User: The target is a bacterial molybdopterin synthase sulfur carrier subunit. The modelled site is mostly loops and strands, with a little helix, and the binder is an antibody Fv.

Target: MKVNVLAFGIAKEIVGGSTVEVELTSDATVGELRAELEEQYPRLAQLASFMIAVNNEYAVADNALQQRDEIAIIPPVSGG

Starting Fv: VH: EVKLHQSGAELVNPGASVKISCKAPGYNISNFLLEWVKQRPGHGLEWIGEIFALYGYINYNEKFKDKATFTADTSSNTAYMQLSSLTSDDSAVYYCAKGGSGYWGQGTTVTVSS VL: DIELTQSPSSMYASLGERVTITCKASQDINGYLNWFQQKPGKSPKTLIYHLDNLVDGVPSRFSGSGSGQDYSLIISSLEFEDMGIYYCLQRFSDQKTFGGGTKLELK

Co-folded model of the target and the binder:
Amino acid sequence: MKVNVLAFGIAKEIVGGSTVEVELTSDATVGELRAELEEQYPRLAQLASFMIAVNNEYAVADNALQQRDEIAIIPPVSGG
Amino acid sequence: EVKLHQSGAELVNPGASVKISCKAPGYNISNFLLEWVKQRPGHGLEWIGEIFALYGYINYNEKFKDKATFTADTSSNTAYMQLSSLTSDDSAVYYCAKGGSGYWGQGTTVTVSS
Amino acid sequence: DIELTQSPSSMYASLGERVTITCKASQDINGYLNWFQQKPGKSPKTLIYHLDNLVDGVPSRFSGSGSGQDYSLIISSLEFEDMGIYYCLQRFSDQKTFGGGTKLELK
Repeated sequence: MKVNVLAFGIAKEIVGGSTVEVELTSDATVGELRAELEEQYPRLAQLASFMIAVNNEYAVADNALQQRDEIAIIPPVSGG
Repeated sequence: EVKLHQSGAELVNPGASVKISCKAPGYNISNFLLEWVKQRPGHGLEWIGEIFALYGYINYNEKFKDKATFTADTSSNTAYMQLSSLTSDDSAVYYCAKGGSGYWGQGTTVTVSS
Repeated sequence: DIELTQSPSSMYASLGERVTITCKASQDINGYLNWFQQKPGKSPKTLIYHLDNLVDGVPSRFSGSGSGQDYSLIISSLEFEDMGIYYCLQRFSDQKTFGGGTKLELK
């Protein structure tokens, strides 16, 4: 399964664009997407925290992803 | 059925500030991306910016970053937009909206007396 | 900023007519586009989010399509209550922008 992930703020500079395509297993979760992003982009792992929003809402690690979901990297608060 | 509820109309003097509130009955205001939109007569819709309060994420349209300030109060489940240094160009209807598939508030009319 | 150009800016159409409103982006926005309807004196209402997802309660005569830079809102058979102004919004950029609107009037 390939998903497109929107990147906002500093995340846009880290991934090198407004979106990044990530290949996942067909039943991947938010937590698995986060792990893949951190592996591919070590600078994301170095942030104090970043979050994955699914369809513009809070999402927990166990939430399943679908290819049509709107997925975004929400960068951490400046100074936090 | 769930709708965003905004504070009432404001008539203000030039140079003053105004603070518009937005409530989301049935939702935690911090758990979704909340957007603020301006509509002047004859000018369509203009995106002011957005807040995702759970993460402390705030992103302003560059045009409005010296005009608008977003905050949220989790204890009252209320989001706010403050507009500063008001001029006649700030006279408009202002909306809050839940991002994505979201609902819109009823709008808050701000009139800056000239 | 990504500019959205809506066409037409205004139009008249008859009941039962198929209506197409277009939204052209200044760059590829990969389907990150929403459509809104605003009736006179009312706040906007989301019709379609993320290209072609119909919001619950929106009539099935509304649909969205497109790719790349070119997007359309389609009303398959115009109803009296469909009068109003239609806006597109791109959500591809963190600097979101609305189209200029399309005013739809009954003939």

How should I read the results?

Reply: Every structure and outcome here is a model's prediction, plausible but untested by experiment. Numbering is sequential along each chain. Binder residues carry VH or VL, and unlabelled residues belong to the target.

User: Does the VL R91K mutant retain less affinity than the starting design?

Reply: No, it is predicted to retain about the same, so the start remains the current lead. In CDR-L3, lysine keeps arginine's salt bridge to E70 but drops its hydrogen bond to N56. The positive charge seems to matter more than that bond.

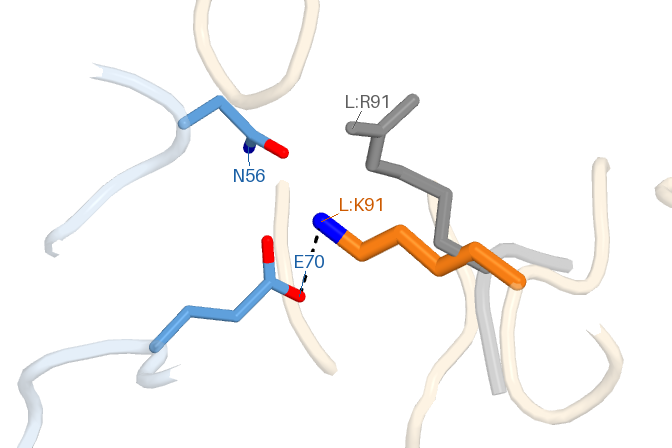
VL R91K beside N56 and E70, with the old side chain gray, the new one orange and target residues blue. Only one of the repeated predictions is pictured each time, with dashes for its possible hydrogen bonds; a bond that most other predictions lack is treated as absent in the text.

User: Does VL Y32R weaken or strengthen binding?

Reply: It weakens predicted binding sharply. This CDR-L1 tyrosine rests against L6, T19 and E70, whereas the arginine mutant cannot be placed reliably. A flexible, charged chain is probably a poor replacement for a flat ring there.

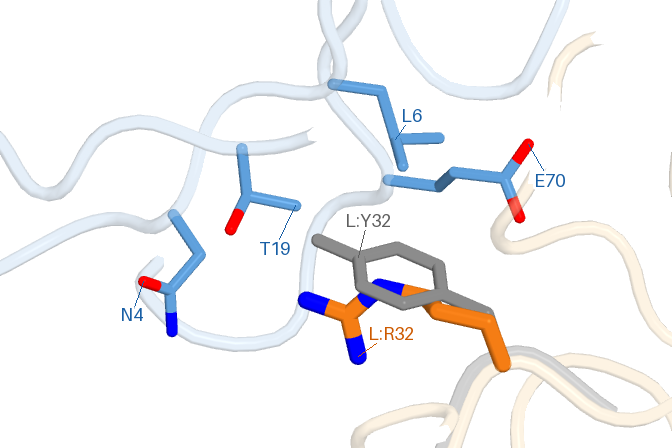
VL Y32R laid onto the earlier pose, with N4, L6, T19 and E70.

User: Tell me if VH N31G compromises binding.

Reply: It doesn't; predicted binding strengthens, and this becomes the current lead. The CDR-H1 position bonds to Y58 backbone to backbone, which glycine can still do. Elsewhere, VH Y55 gains contacts with I52 and A53, while VL Y32 and VL H50 lose their packing against E70. Why the balance is favorable is unclear.

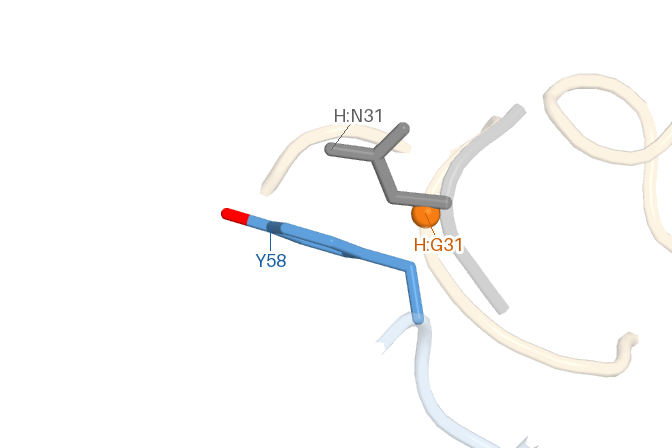
VH N31G beside Y58.

User: Does VL K96I leave less affinity than the current lead has?

Reply: Yes, far less is predicted. The CDR-L3 lysine only grazes F8, yet isoleucine leaves the model without a dependable pose. So faint a contact doesn't explain this; a branched, nonpolar side chain may disturb the loop.

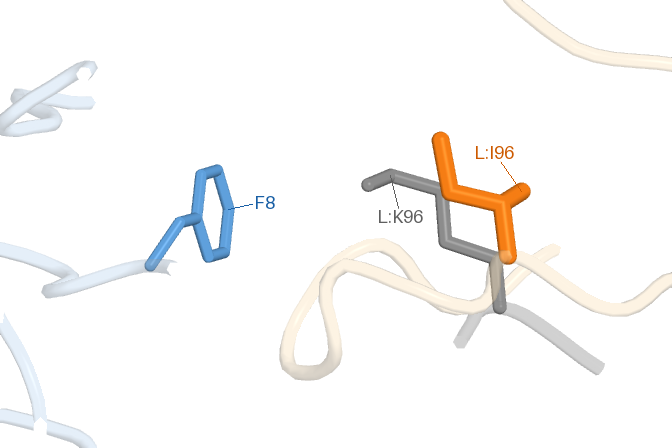
VL K96I beside F8.

User: Is binding weaker or stronger with VH Y55N?

Reply: Stronger in the prediction, and the substitution is carried forward. In CDR-H2, tyrosine lies against M51, I52, A53, Y58 and I74 and bonds to the backbone of I52 and A59. Asparagine keeps the M51 contact and bonds instead to the backbone of S49, I74 and P75. Its short amide appears well matched to those main-chain groups. VH F52 also gains contact with I74, and VH L54 with M51.

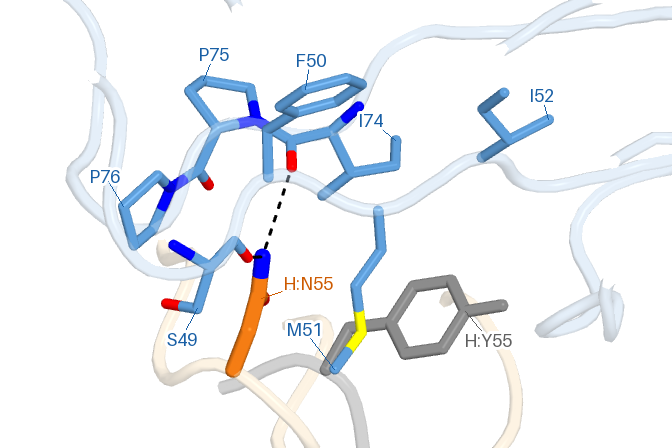
VH Y55N among S49, M51, I52, I74 and P75.

User: Tell me whether VH Y27H harms binding.

Reply: No, predicted binding is intact, and the current lead stays. The CDR-H1 tyrosine just brushes E57 and histidine makes no consistent contact, so there is apparently little to lose.

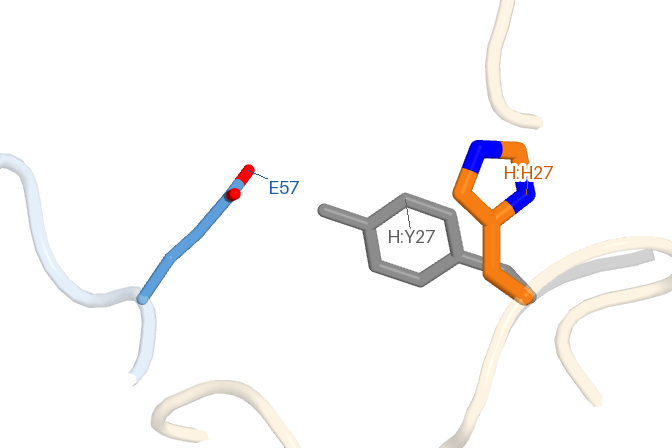
VH Y27H near E57.

User: Does the VH N55F mutant retain less affinity than the current lead?

Reply: Yes, much less, by prediction. Phenylalanine touches M51, Y58 and I74 but gives up asparagine's backbone bonds. It also lacks the hydroxyl of the original tyrosine, which suggests that packing here needs hydrogen bonding alongside it.

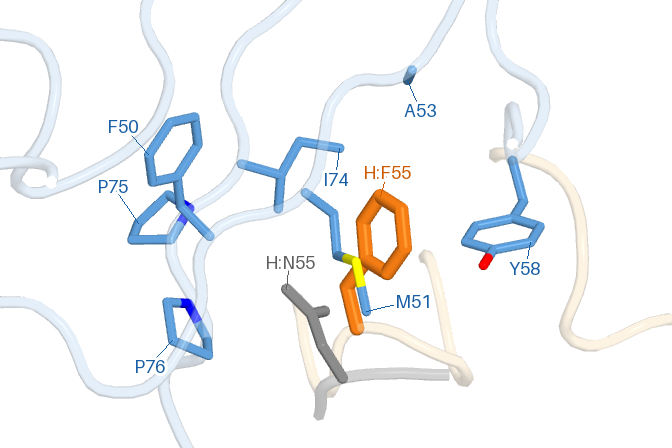
VH N55F among M51, Y58, I74 and P75.

User: Does VH G99D weaken or strengthen binding?

Reply: It is predicted to weaken it. The CDR-H3 glycine lightly touches N55 and N56. Aspartate adds a bond to N56 through its own backbone, but VL H50 and VL N53 lose their bonds to the R68 backbone. The added bulk or charge may shift the neighboring loops.

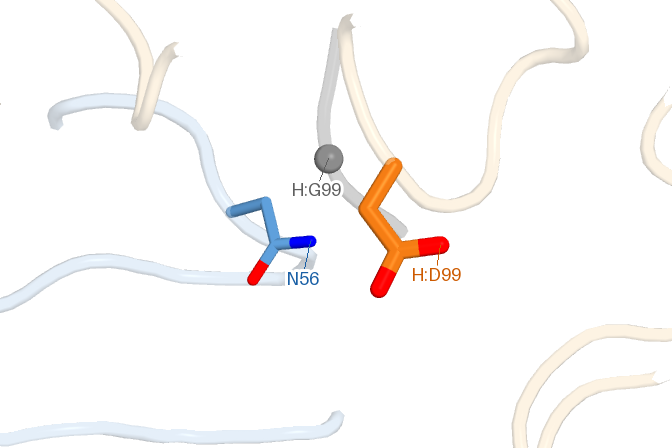
VH G99D beside N56.

User: Tell me if VL Y49P compromises binding.

Reply: No, modelled binding holds about level, and the current lead is unchanged. This framework tyrosine skims the target's N55, while proline skims E70. Bonds from VL H50 and VL N53 to the R68 backbone disappear here too, so their loss alone is unlikely to explain the aspartate result.

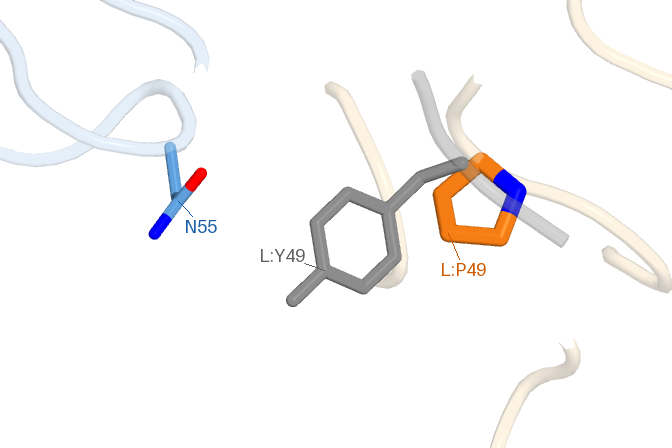
VL Y49P near the target's N55.

User: Does the VL N53S mutant hold less affinity than the current lead?

Reply: No, about the same is expected, and it is not adopted. The CDR-L2 asparagine bonds to both the backbone and side chain of R68, which the shorter serine hardly reaches. Those bonds seem dispensable, perhaps because water can replace them.

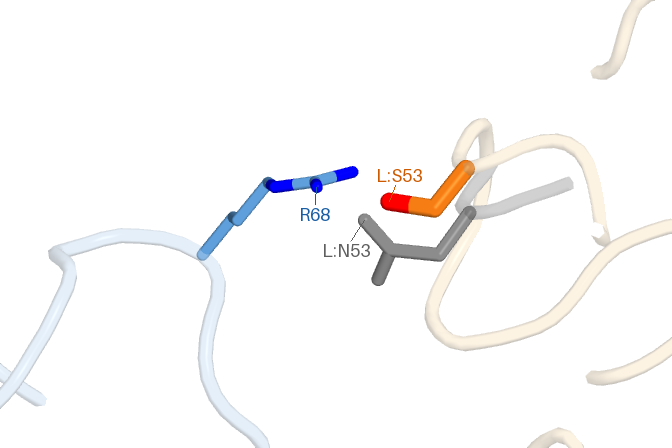
VL N53S beside R68.

User: Does VL H50I make binding weaker or stronger?

Reply: Neither; it's steady in the model, so the current lead stands. In CDR-L2, isoleucine cannot make histidine's bond to the R68 backbone but still leans against E70. That packing may be enough.

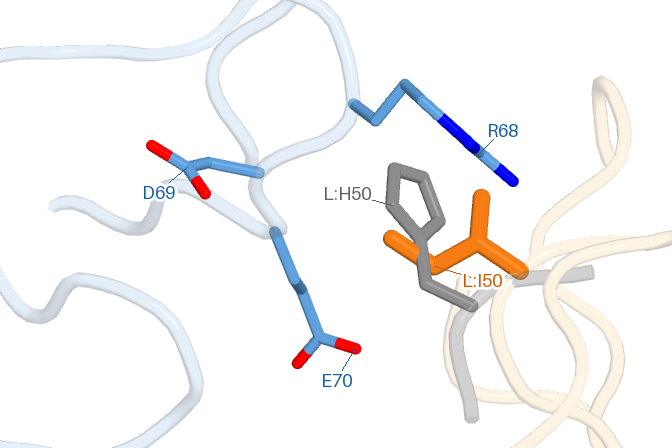
VL H50I with R68, D69 and E70.

User: Tell me if VH G31F impairs binding.

Reply: No, predicted binding is about unchanged, and glycine stays. Phenylalanine keeps the same main-chain bond to Y58. Since a large ring fits too, glycine's earlier gain is unlikely to come simply from being small.

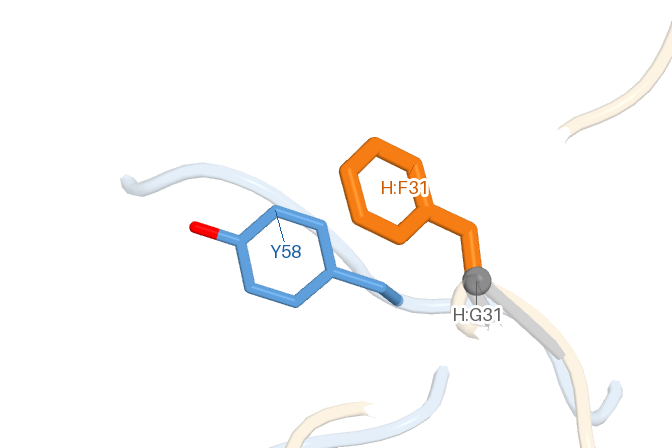
VH G31F beside Y58.

User: Does the VL K96H mutant retain less affinity than the current lead?

Reply: No, it is predicted to hold more, and it becomes the current lead. Histidine settles against F8, which lysine only grazed. VH G100 gains a backbone bond to N56 and VL H50 bonds to the D69 backbone, while VL R91 trades its N56 bond for packing against E70. Unlike isoleucine, histidine offers a ring while staying polar, which may be why it suits this spot.

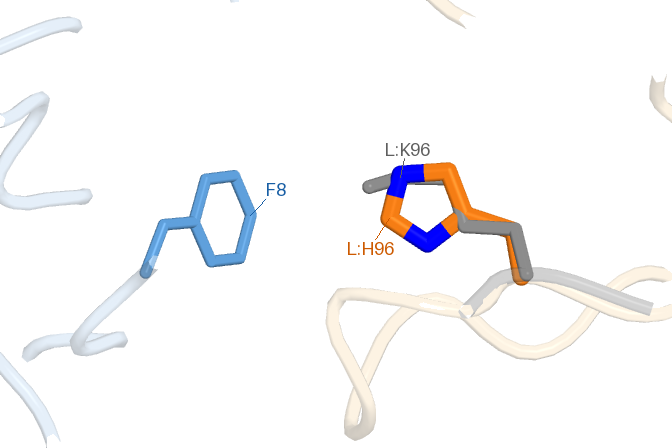
VL K96H beside F8.

User: Does VH N55R weaken or strengthen binding?

Reply: It weakens it greatly in the prediction. Arginine bonds to S49 and touches M51, but loses asparagine's backbone bonds to I74, P75 and V77 and its contact with P76. Hydrogen-bonding ability alone seems insufficient; this chain is probably too long for the same geometry.

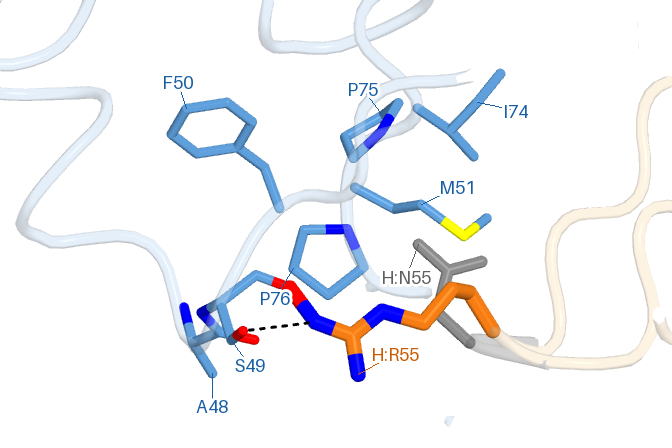
VH N55R among S49, M51, I74, P75 and P76.

User: Tell me if VL Y32D compromises binding.

Reply: Yes, predicted binding suffers, and the Fv takes a different pose. Aspartate leaves tyrosine's patch of L6, T19 and E70 to touch G17 and bond with S18. With either charge faring worse, the neutral ring probably helps seat the antibody.

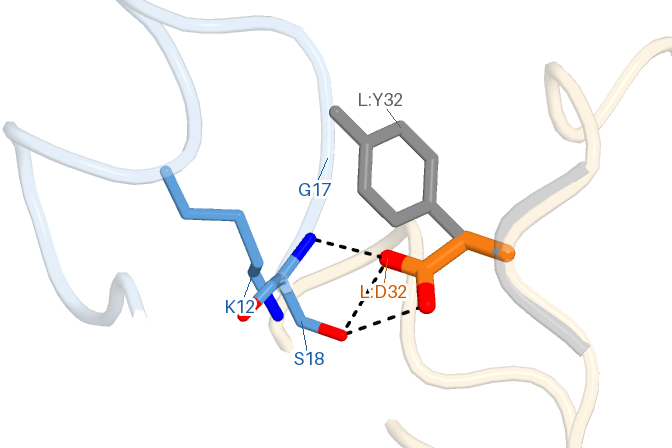
VL Y32D with K12, G17 and S18, the old binder laid onto the new pose.

User: Does VL Y49G leave less affinity than the current lead has?

Reply: Yes, the model expects less. In this lead the tyrosine rests against the target's N55, while glycine has no lasting contact. The bond from VH G100 to N56 goes, as do those from VL H50 and VL D52 to R68. Proline was tolerated in an earlier lead, so glycine's flexibility may matter more than the missing ring.

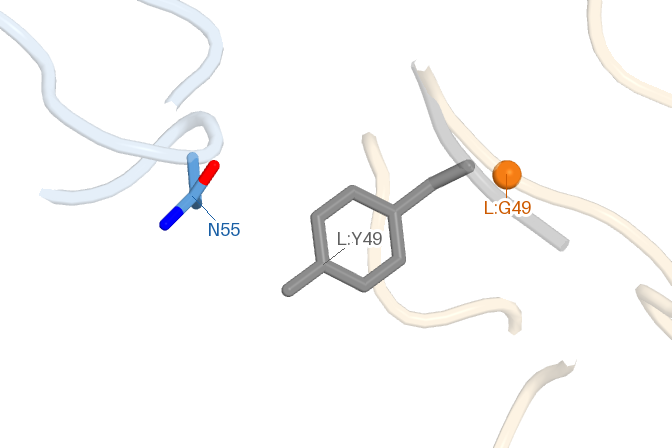
VL Y49G near the target's N55.

User: Does VL N53K weaken or strengthen binding?

Reply: It is computed to weaken it. Lysine still touches R68 and bonds to its backbone, but loses the side-chain bond, and VL H50 and VL D52 lose their bonds to R68. Since serine gave up contacts harmlessly, repulsion between lysine and R68 is a plausible cause.

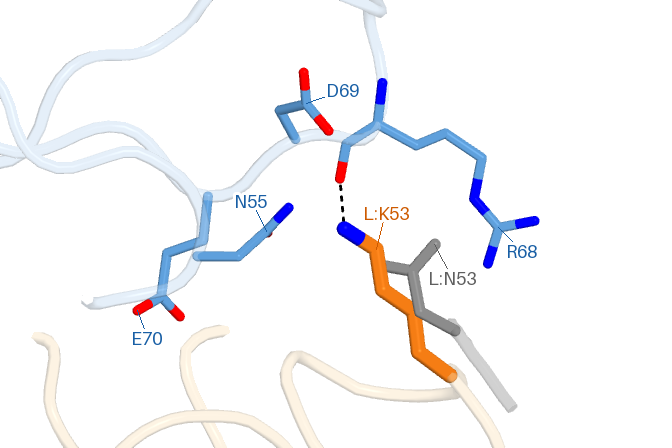
VL N53K with R68, D69 and E70.

User: Which design is best overall?

Reply: The one combining VH N31G, VH Y55N and VL K96H. It is predicted to bind far better than the start, with a confidently modelled interface.

Final Fv: VH: EVKLHQSGAELVNPGASVKISCKAPGYNISGFLLEWVKQRPGHGLEWIGEIFALNGYINYNEKFKDKATFTADTSSNTAYMQLSSLTSDDSAVYYCAKGGSGYWGQGTTVTVSS VL: DIELTQSPSSMYASLGERVTITCKASQDINGYLNWFQQKPGKSPKTLIYHLDNLVDGVPSRFSGSGSGQDYSLIISSLEFEDMGIYYCLQRFSDQHTFGGGTKLELK

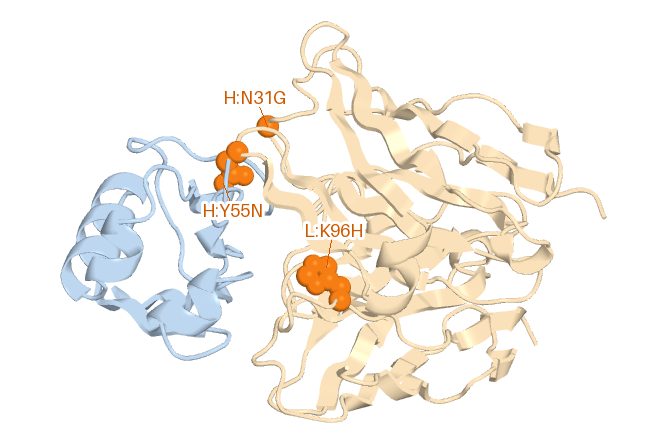
The final complex, with the target pale blue, the binder pale orange and side chains that differ from the start as orange spheres.

User: What does this target want from a binder?

Reply: The predictions favor a short amide at VH 55 to meet the backbone of S49, I74, P75 and V77, tyrosine at VL 32 over L6, T19 and E70, and a polar ring at VL 96 against F8. Either arginine or lysine serves at VL 91 opposite E70. VH 31 holds Y58 through its backbone, with glycine or phenylalanine doing about equally well.

Other contacts appear in the final model but go untested by substitution: VH F52, VH L54 and VH Y57 spread over M51, Y58 and I74, VH K98 pairs with E57, and VL D94 pairs with K12.

The predictions disfavor phenylalanine or arginine at VH 55, either charge at VL 32, isoleucine at VL 96, aspartate at VH 99, glycine at VL 49, and lysine at VL 53 beside R68.